Designing a minibinder against ribosomal RNA large subunit methyltransferase H

The binder covers a patch of ribosomal RNA large subunit methyltransferase H, from Bacillota, made of helices and neighbouring loops. Aromatic and aliphatic side chains lie there alongside charged glutamates and arginines. All structures and changes in binding described here are computed predictions, with no measurement to confirm them.

Target sequence: MMKFEIYILQKKSQDPKTYQEAMGEYLKRLGAYAKVSVVYKKNAKQVEKILKEPGEHYHILPGRDSMTSPGLAQLINESSVQGISKFHFYIGDLGSEEAKPFHVSSFTQSGSLAGTIILEQIYRAYRILNHQPYHK

Starting binder, 85 residues: SPLVDAAEALGFSEGLVGFIAFALGLLAAERSPRRRLRRFRRFKRALTEATLPALSPAQQRRLLRGLDAVERRYEREARASPDGQ

Predicted starting complex, target first:
């Protein structure tokens, strides 16, 4: 089962409850497809060792050419075929270029909003991989 | 949904549009009309704080029209509810 860890480099109390509640719902629904977690870290220093771990490492950054759900589904499938079992996503000031850029929206002002967007994209990607329609 | 339509017309990313639709789905499952309105207003505040600074005045009006249409519907439902007395 693929593992996704989302690291939000800020205090949890800085994020609106709306986004935190949405992330909780995504995590519950994603449990059918993957092992997904969201972890708050104080700053980039607390992930320096994590950046050295095996797997894919992506830094979520604002950008115009956002990842699509079919694109992410293809990435997950190709990575799995290559024997990759873990994705790391970093939200916030990483201070390093060790992780590859990953664009989800130009509006990622809070860690929880960026977290909800990446979780939505992962969820859609797994619905595509399982040939299930996504409505709403 | 007038809000999802606005988000699509404004060119919001697939992920952001998807999140908006997801959030509206969670609100639709809320059984208390008063709580649904309260939760929508929190959502509206969070979304506008995150998005309006990046939008032109015309784009802001488009998004706010979508948000207001949803809010007016929830306001009507809250007023019609027995637990809103």
């Amino acid at each position: 089962m693929m593992k996704f860890e989302i690291y939000i480099l800020q205090k949890k109390s800085q994020d609106p409850k709306t986004y935190q509640e949405a992330m909780g719902e995504y995590l519950k629904r994603l449990g059918a497809y993957a092992k997904v977690s969201v972890v708050y870290k104080k700053n980039a220093k607390q992930v320096e060792k994590i950046l050295k771990e095996p797997g894919e490492h992506y830094h979520i950054l604002p950008g115009r050419d956002s990842m699509t759900s079919p694109g992410l589904a293809q990435l997950i499938n190709e990575s799995s075929v290559q024997g990759i079992s873990k994705f790391h996503f970093y939200i916030g000031d990483l201070g390093s270029e060790e992780a590859k850029p990953f664009h989800v929206s130009s509006f990622t002002q809070s860690g929880s909003l960026a977290g909800t967007i990446i979780l939505e994209q992962i969820y859609r990607a797994y619905r595509i991989l399982n040939h299930q329609p996504y409505h709403k | 949904s007038p809000l999802v339509d606005a988000a699509e017309a404004l060119g919001f990313s697939e992920g952001l549009v998807g999140f908006i639709a997801f959030a509206l789905g969670l609100l639709a499952a809320e059984r208390s009309p008063r709580r649904r309105l309260r939760r929508f207003r929190r959502f509206k505040r969070a979304l506008t704080e995150a998005t309006l600074p990046a939008l032109s005045p015309a784009q802001q009006r488009r998004l706010l029209r979508g948000l207001d249409a949803v809010e007016r519907r929830y306001e009507r439902e809250a007023r019609a509810s027995p637990d809103g007395q």

From the binder's second helix, Phe19 sits among target Tyr19, Ala22, Leu113 and Thr116, while Leu16 meets target Phe107 and Ile117. Binder Phe22 lies against target Glu25, Tyr26 and Arg29. From the third helix, Phe43 and Ala46 cover the region around target Thr18 and Tyr19. Each variant is built on, and compared with, the current lead, the best design so far. Edits always refer to the binder.

The first variant combines R62Q in the fourth helix with D83A in a loop. Neither original residue has a lasting contact with the target. It ranks far lower than the start. No reliable bound arrangement is predicted, a result the contacts do not explain.

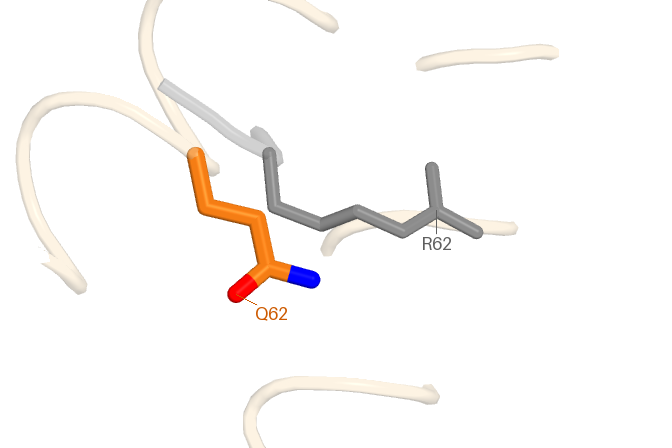
R62Q has no target residue near enough to draw; close-ups show old side chains in gray, new ones in orange and target residues in blue. Dashes in these pictures mark polar contacts in a single prediction; a bond that most other predictions lack is treated as absent in the text.

F12D replaces a loop phenylalanine resting on target Phe107, and R42K replaces an arginine that grazes target Thr18 and Glu21. The pair is expected to hurt greatly, and the binder's placement becomes uncertain. A plausible cause is that charged aspartate makes a poor partner for the target's hydrophobic ring.

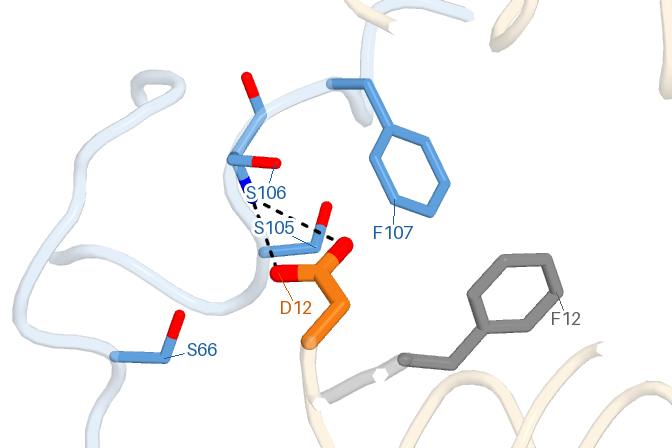
F12D is shown with target Ser66, Ser105, Ser106 and Phe107.

S13W alters a loop serine that hydrogen-bonds to the backbone of target Val104, while F19H alters the ring lying between target Tyr19 and Leu113. This variant ranks far lower, with no dependable complex. Tryptophan may crowd the loop, and histidine may be too polar for these largely nonpolar neighbours.

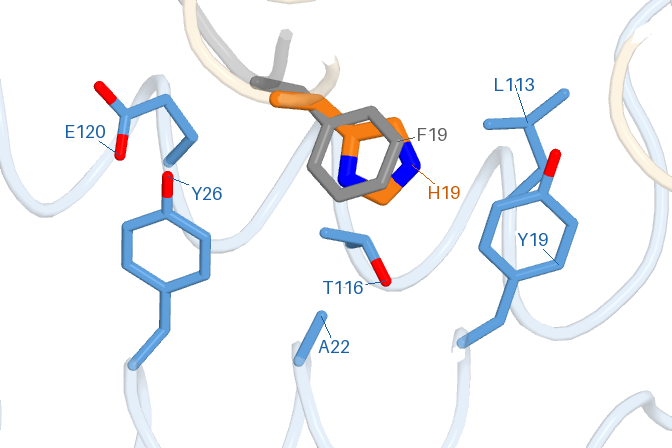
F19H appears among target Tyr19, Ala22, Leu113 and Thr116.

L47I changes a third-helix leucine that brushes target Tyr19, and S56T changes a loop serine with no persistent target contact. The variant ranks higher and becomes the current lead, carrying both edits forward. Ile47 still only brushes that tyrosine and Thr56 gains no partner, but binder Ala46 now rests against target Thr18. The two beta-branched side chains may subtly adjust how the helix sits, though their effects cannot be separated.

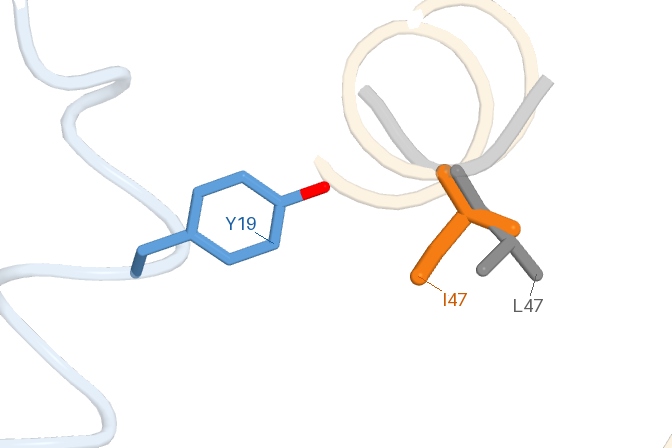
L47I is shown beside target Tyr19.

Next come A46D and L55Y. Binder Ala46 fits against target Thr18 and Tyr19, with a hydrogen bond from its backbone to the tyrosine, and loop residue Leu55 lightly contacts target Phe107. These edits are expected to hurt badly, leaving no convincing bound structure. Burying aspartate's charge in so close a contact is probably costly, although the bulkier Tyr55 could contribute.

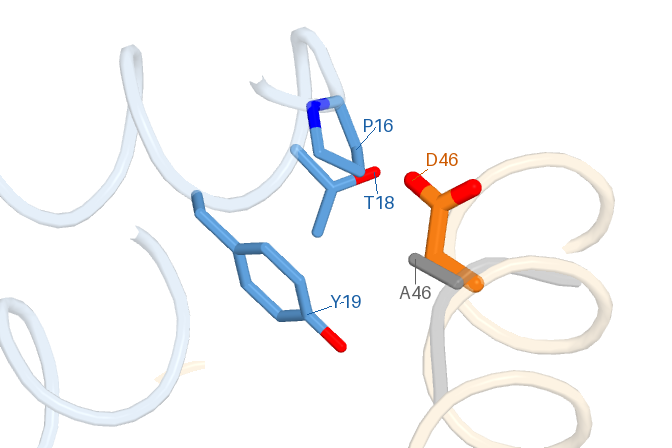
A46D is overlaid on the earlier design's pose, near target Pro16, Thr18 and Tyr19.

G15A adds a methyl group where the second helix skims target Ile117, Glu120 and Gln121. It comes with F22H, at the ring lying against target Glu25, Tyr26 and Arg29. The result ranks far lower and cannot be placed with confidence. There may be little room for the methyl, or histidine may cover the target's tyrosine and long side chains less well.

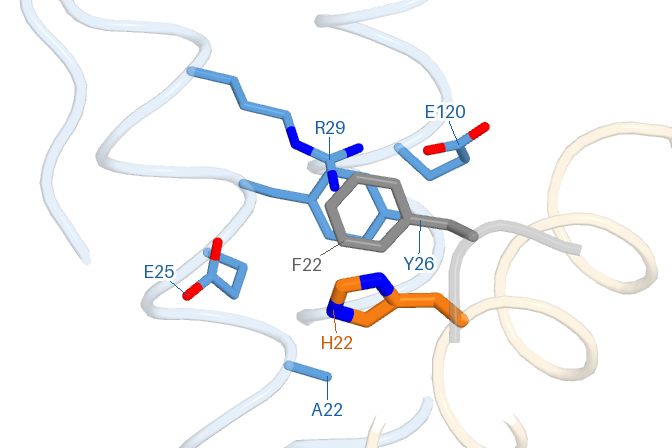
F22H is shown facing target Glu25, Tyr26 and Arg29.

R35E and Q59E put glutamates in the third and fourth helices, at positions without stable target contacts. A large drop in rank follows, and the binding arrangement is unresolved. Contacts offer no explanation, though added negative charge could disturb the fold or the approach to the target.

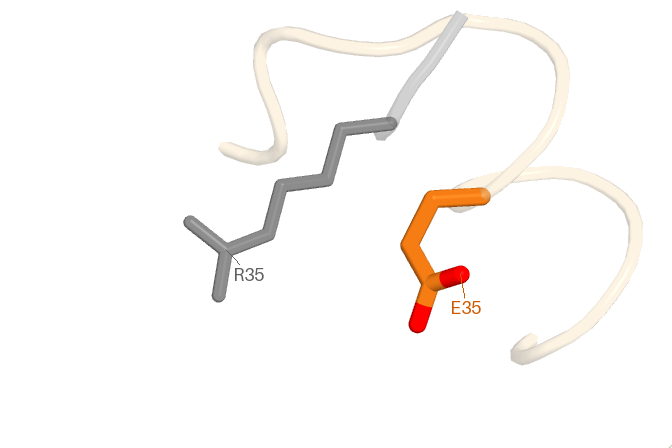
R35E is shown, with no target residue close enough to include.

F19L and I47M change two binder residues near target Tyr19: the phenylalanine presses against it and the isoleucine only just reaches it. The variant ranks far lower, without a trustworthy model of the complex. Both replacements are hydrophobic, which suggests that shape matters here too, perhaps especially the broad, flat ring of Phe19.

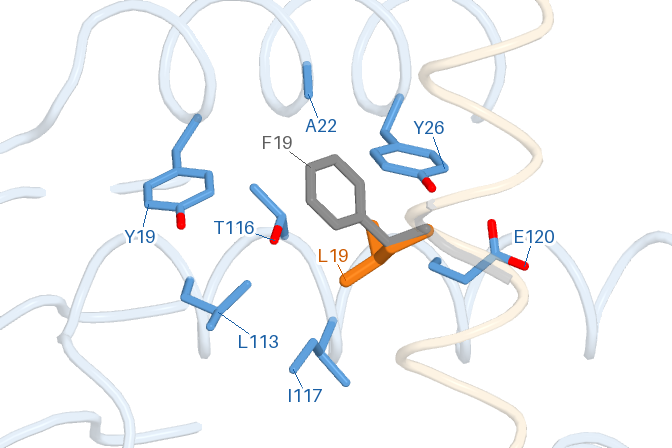
F19L is overlaid on the earlier design's pose, among target Tyr19, Ala22, Leu113 and Thr116.

T48A in the third helix and D68R in the fourth replace residues that do not consistently meet the target. The rank is essentially unchanged, so the current lead stays. Neither new side chain engages the target, which probably explains why even a charge reversal is tolerated.

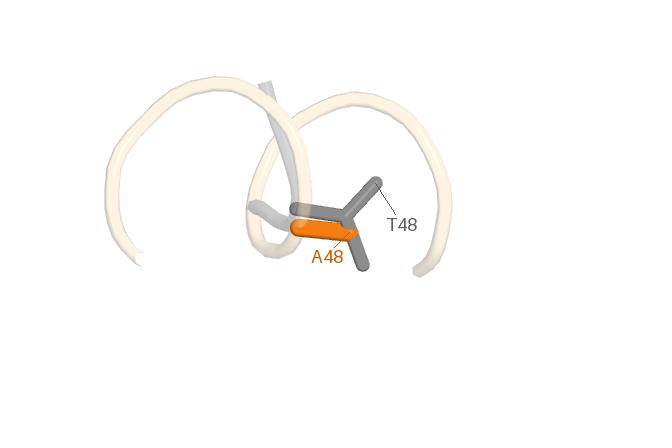
T48A appears with no target residue in drawing range.

F19H and F22Y alter the second-helix rings that meet target Tyr19 and Tyr26, respectively. Together they are expected to hurt severely, and no clear binding mode emerges. Each adds polarity to a nonpolar ring contact. Because F19H also appeared in an earlier poor variant, it could account for the loss, leaving the effect of F22Y unknown.

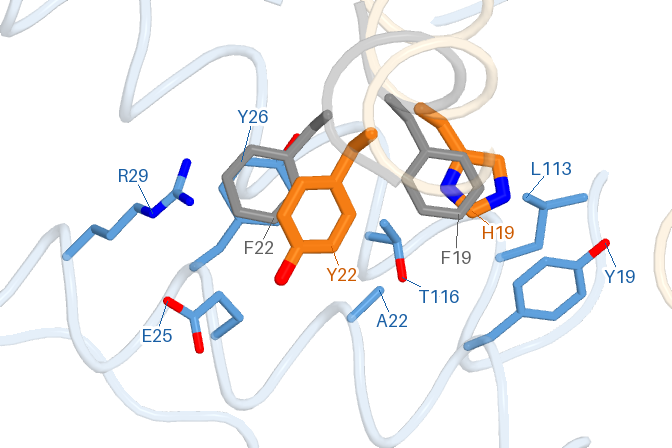
F19H and F22Y are shown with target Tyr19, Glu25, Tyr26, Arg29 and Leu113.

S32D changes a loop serine that has no regular target partner, and A46S adds a hydroxyl to the alanine beside target Thr18 and Tyr19. This variant ranks about level with the current lead and is not kept. Ser46 preserves both contacts and the backbone hydrogen bond, so the site apparently accepts a small, uncharged polar group.

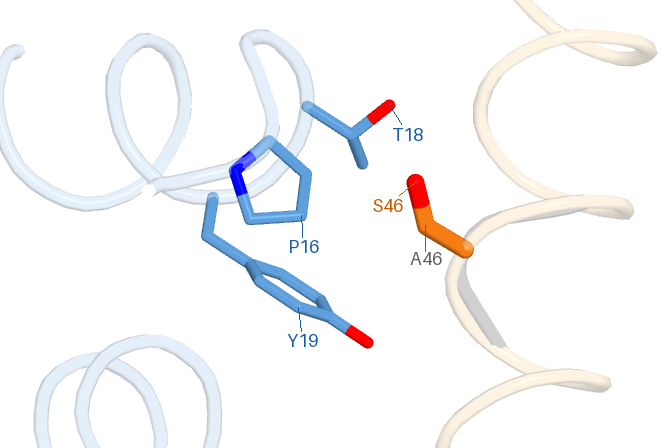
A46S sits beside target Pro16, Thr18 and Tyr19.

In the third helix, R39K and I47K replace residues in slight contact with target Glu21 and Tyr19, respectively. The variant ranks much lower, and its position on the target is uncertain. R39K conserves charge, so the likelier cause is the charged lysine at a previously hydrophobic position 47.

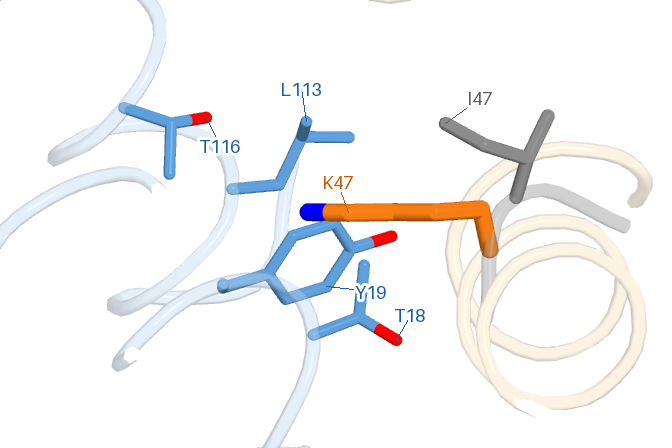
I47K is overlaid on the earlier design's pose, with target Thr18, Tyr19, Leu113 and Thr116.

G15T, F19L, L26R and A50Y come together. Binder Gly15 skims target Ile117, Phe19 lies against target Tyr19 and Leu113, Ala50 grazes that same pair, and Leu26 rests on target Glu25. The combination is expected to hurt greatly and yields no reliable complex. Enlarging two small residues while removing a ring may spoil the fit, but no single edit can be blamed.

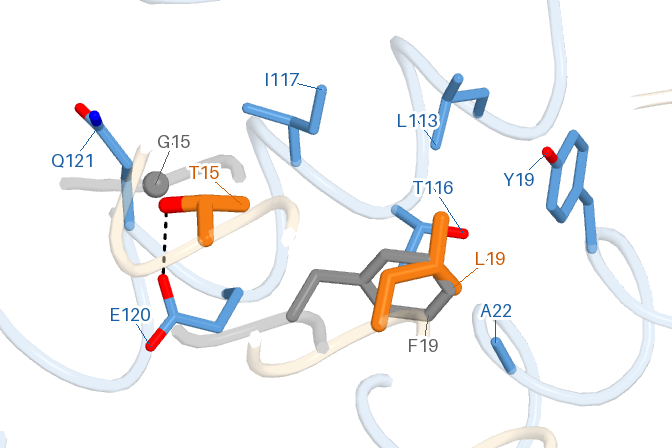
F19L and G15T are shown with target Tyr19, Leu113, Ile117, Glu120 and Gln121.

Another variant combines A23Y in the second helix, S32N in a loop, P33A in the third helix and Y74F in the fourth. None of the old residues keeps contact with the target. It ranks far higher, and all four edits pass into the current lead. Tyr23 now lies against target Thr18 and hydrogen-bonds to target Glu21, while the other new residues stay unengaged. Binder Arg39 gains a salt bridge to the same glutamate, and Ala46 trades its contact with target Thr18 for target Pro16.

Tyrosine seems well suited here because its ring spans a gap that alanine cannot, and its hydroxyl can donate a hydrogen bond to a carboxylate. That makes A23Y the likeliest contributor, although the accompanying edits may help through the fold.

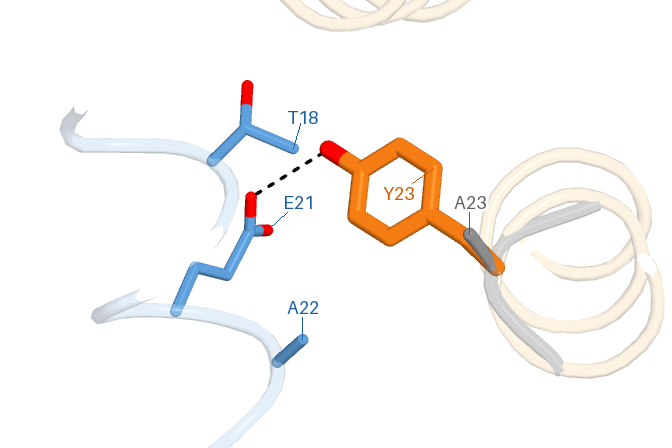
A23Y is shown with target Thr18, Glu21 and Ala22.

R42V shortens an arginine that brushes target Lys17 and Thr18, and A46G removes the methyl group beside target Pro16 and Tyr19. This pair ranks far lower. Val42 and Gly46 make only glancing contact with target Thr18 and Tyr19, respectively. The backbone hydrogen bond from position 46 disappears, as does the bond between binder Tyr23 and target Glu21. Glycine probably removes packing and loosens the helix, though valine also favors helices less than arginine does.

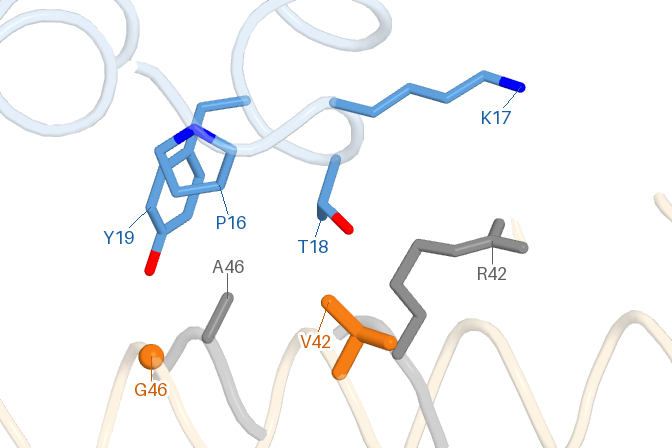
A46G and R42V appear with target Pro16, Lys17, Thr18 and Tyr19.

F43R replaces the ring resting on target Thr18, and A46E replaces the alanine against target Pro16 and Tyr19. The edits are expected to hurt substantially, with no well-defined complex. Long, charged side chains probably fit poorly where nonpolar ones lay close to the target.

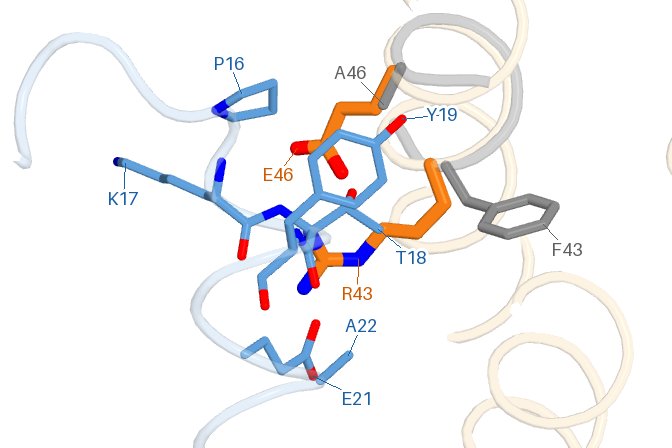
A46E and F43R are overlaid on the earlier design's pose, near target Pro16, Thr18, Tyr19 and Glu21.

I47L restores leucine where isoleucine grazes target Tyr19, and T48A again removes a threonine with no lasting target contact. The rank hardly moves, and the current lead is retained. Leu47 makes the same light contact and Ala48 gains none. Either isomer seems acceptable in this setting, which cautions against crediting the earlier gain to L47I alone.

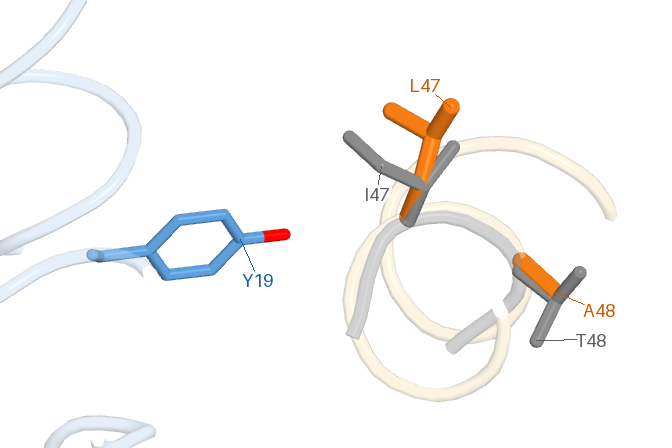
I47L and T48A are shown with target Tyr19.

L16M changes the leucine against target Phe107 and Ile117, while F19Y, A46W and I47F enlarge binder residues that all border target Tyr19. The variant ranks far lower and has no credible placement. Crowding is a reasonable guess, particularly from tryptophan in an alanine's space.

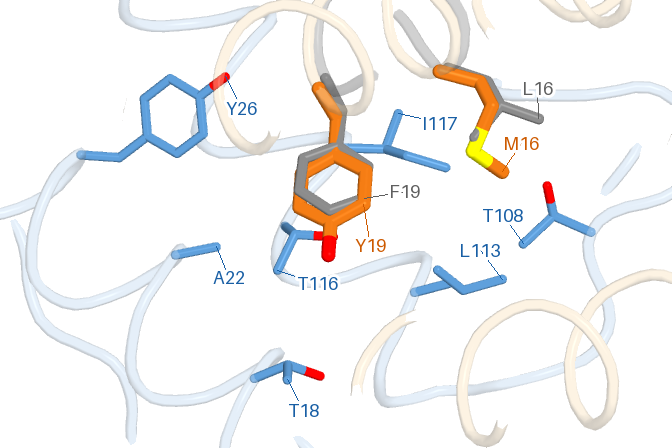
F19Y and L16M appear with target Ala22, Tyr26, Leu113, Thr116 and Ile117.

S13Q, L16K, Y23R and A46Y edit several parts of the interface. Binder Ser13 contacts target Val104 and Ser105, Leu16 meets target Phe107 and Ile117, Tyr23 engages target Thr18 and Glu21, and Ala46 adjoins target Pro16 and Tyr19. The set is expected to hurt heavily, and its contacts cannot be predicted reliably. Charge at position 16 and bulk at position 46 are plausible causes, though neither is isolated.

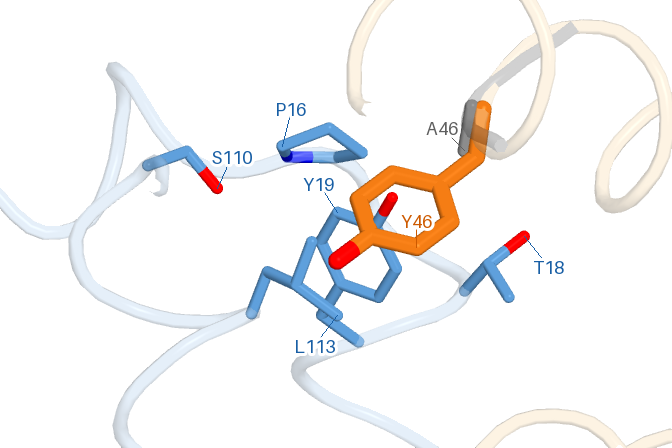
A46Y is overlaid on the earlier design's pose, with target Pro16, Thr18, Tyr19 and Leu113.

The best design overall carries A23Y, S32N, P33A, L47I, S56T and Y74F. It ranks far higher than the start, and its interface is predicted with confidence.

Final sequence: SPLVDAAEALGFSEGLVGFIAFYLGLLAAERNARRRLRRFRRFKRAITEATLPALTPAQQRRLLRGLDAVERRFEREARASPDGQ

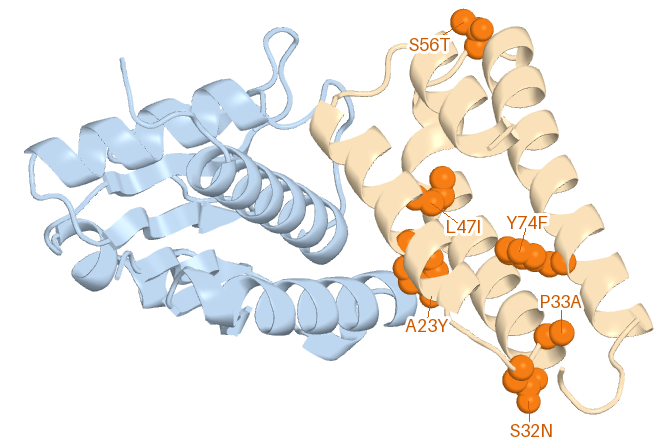
The final complex shows the target in pale blue and the binder in pale orange, with side chains that differ from the start as orange spheres.

Against this target, the predictions favor a nonpolar centre on the binder's second helix: Leu16, Phe19 and Phe22, flanked by Leu26. Binder Phe12, Ala54 and Leu55 join Leu16 around target Phe107, and Phe43 covers target Thr18. Polar contacts complete the interface, with binder Ser13 bonding to the backbone of target Val104, Glu14 to target Ser69, and Tyr23 and Arg39 to target Glu21. Position 46 is best kept small, as alanine or serine, and position 47 suits isoleucine or leucine.

Since edits always came in groups, the warnings are inferences. The predictions argue against replacing the binder's phenylalanines at 19 and 22, enlarging Gly15, placing charge at 12, 16, 43, 46 or 47, and putting either glycine or a bulky side chain at 46.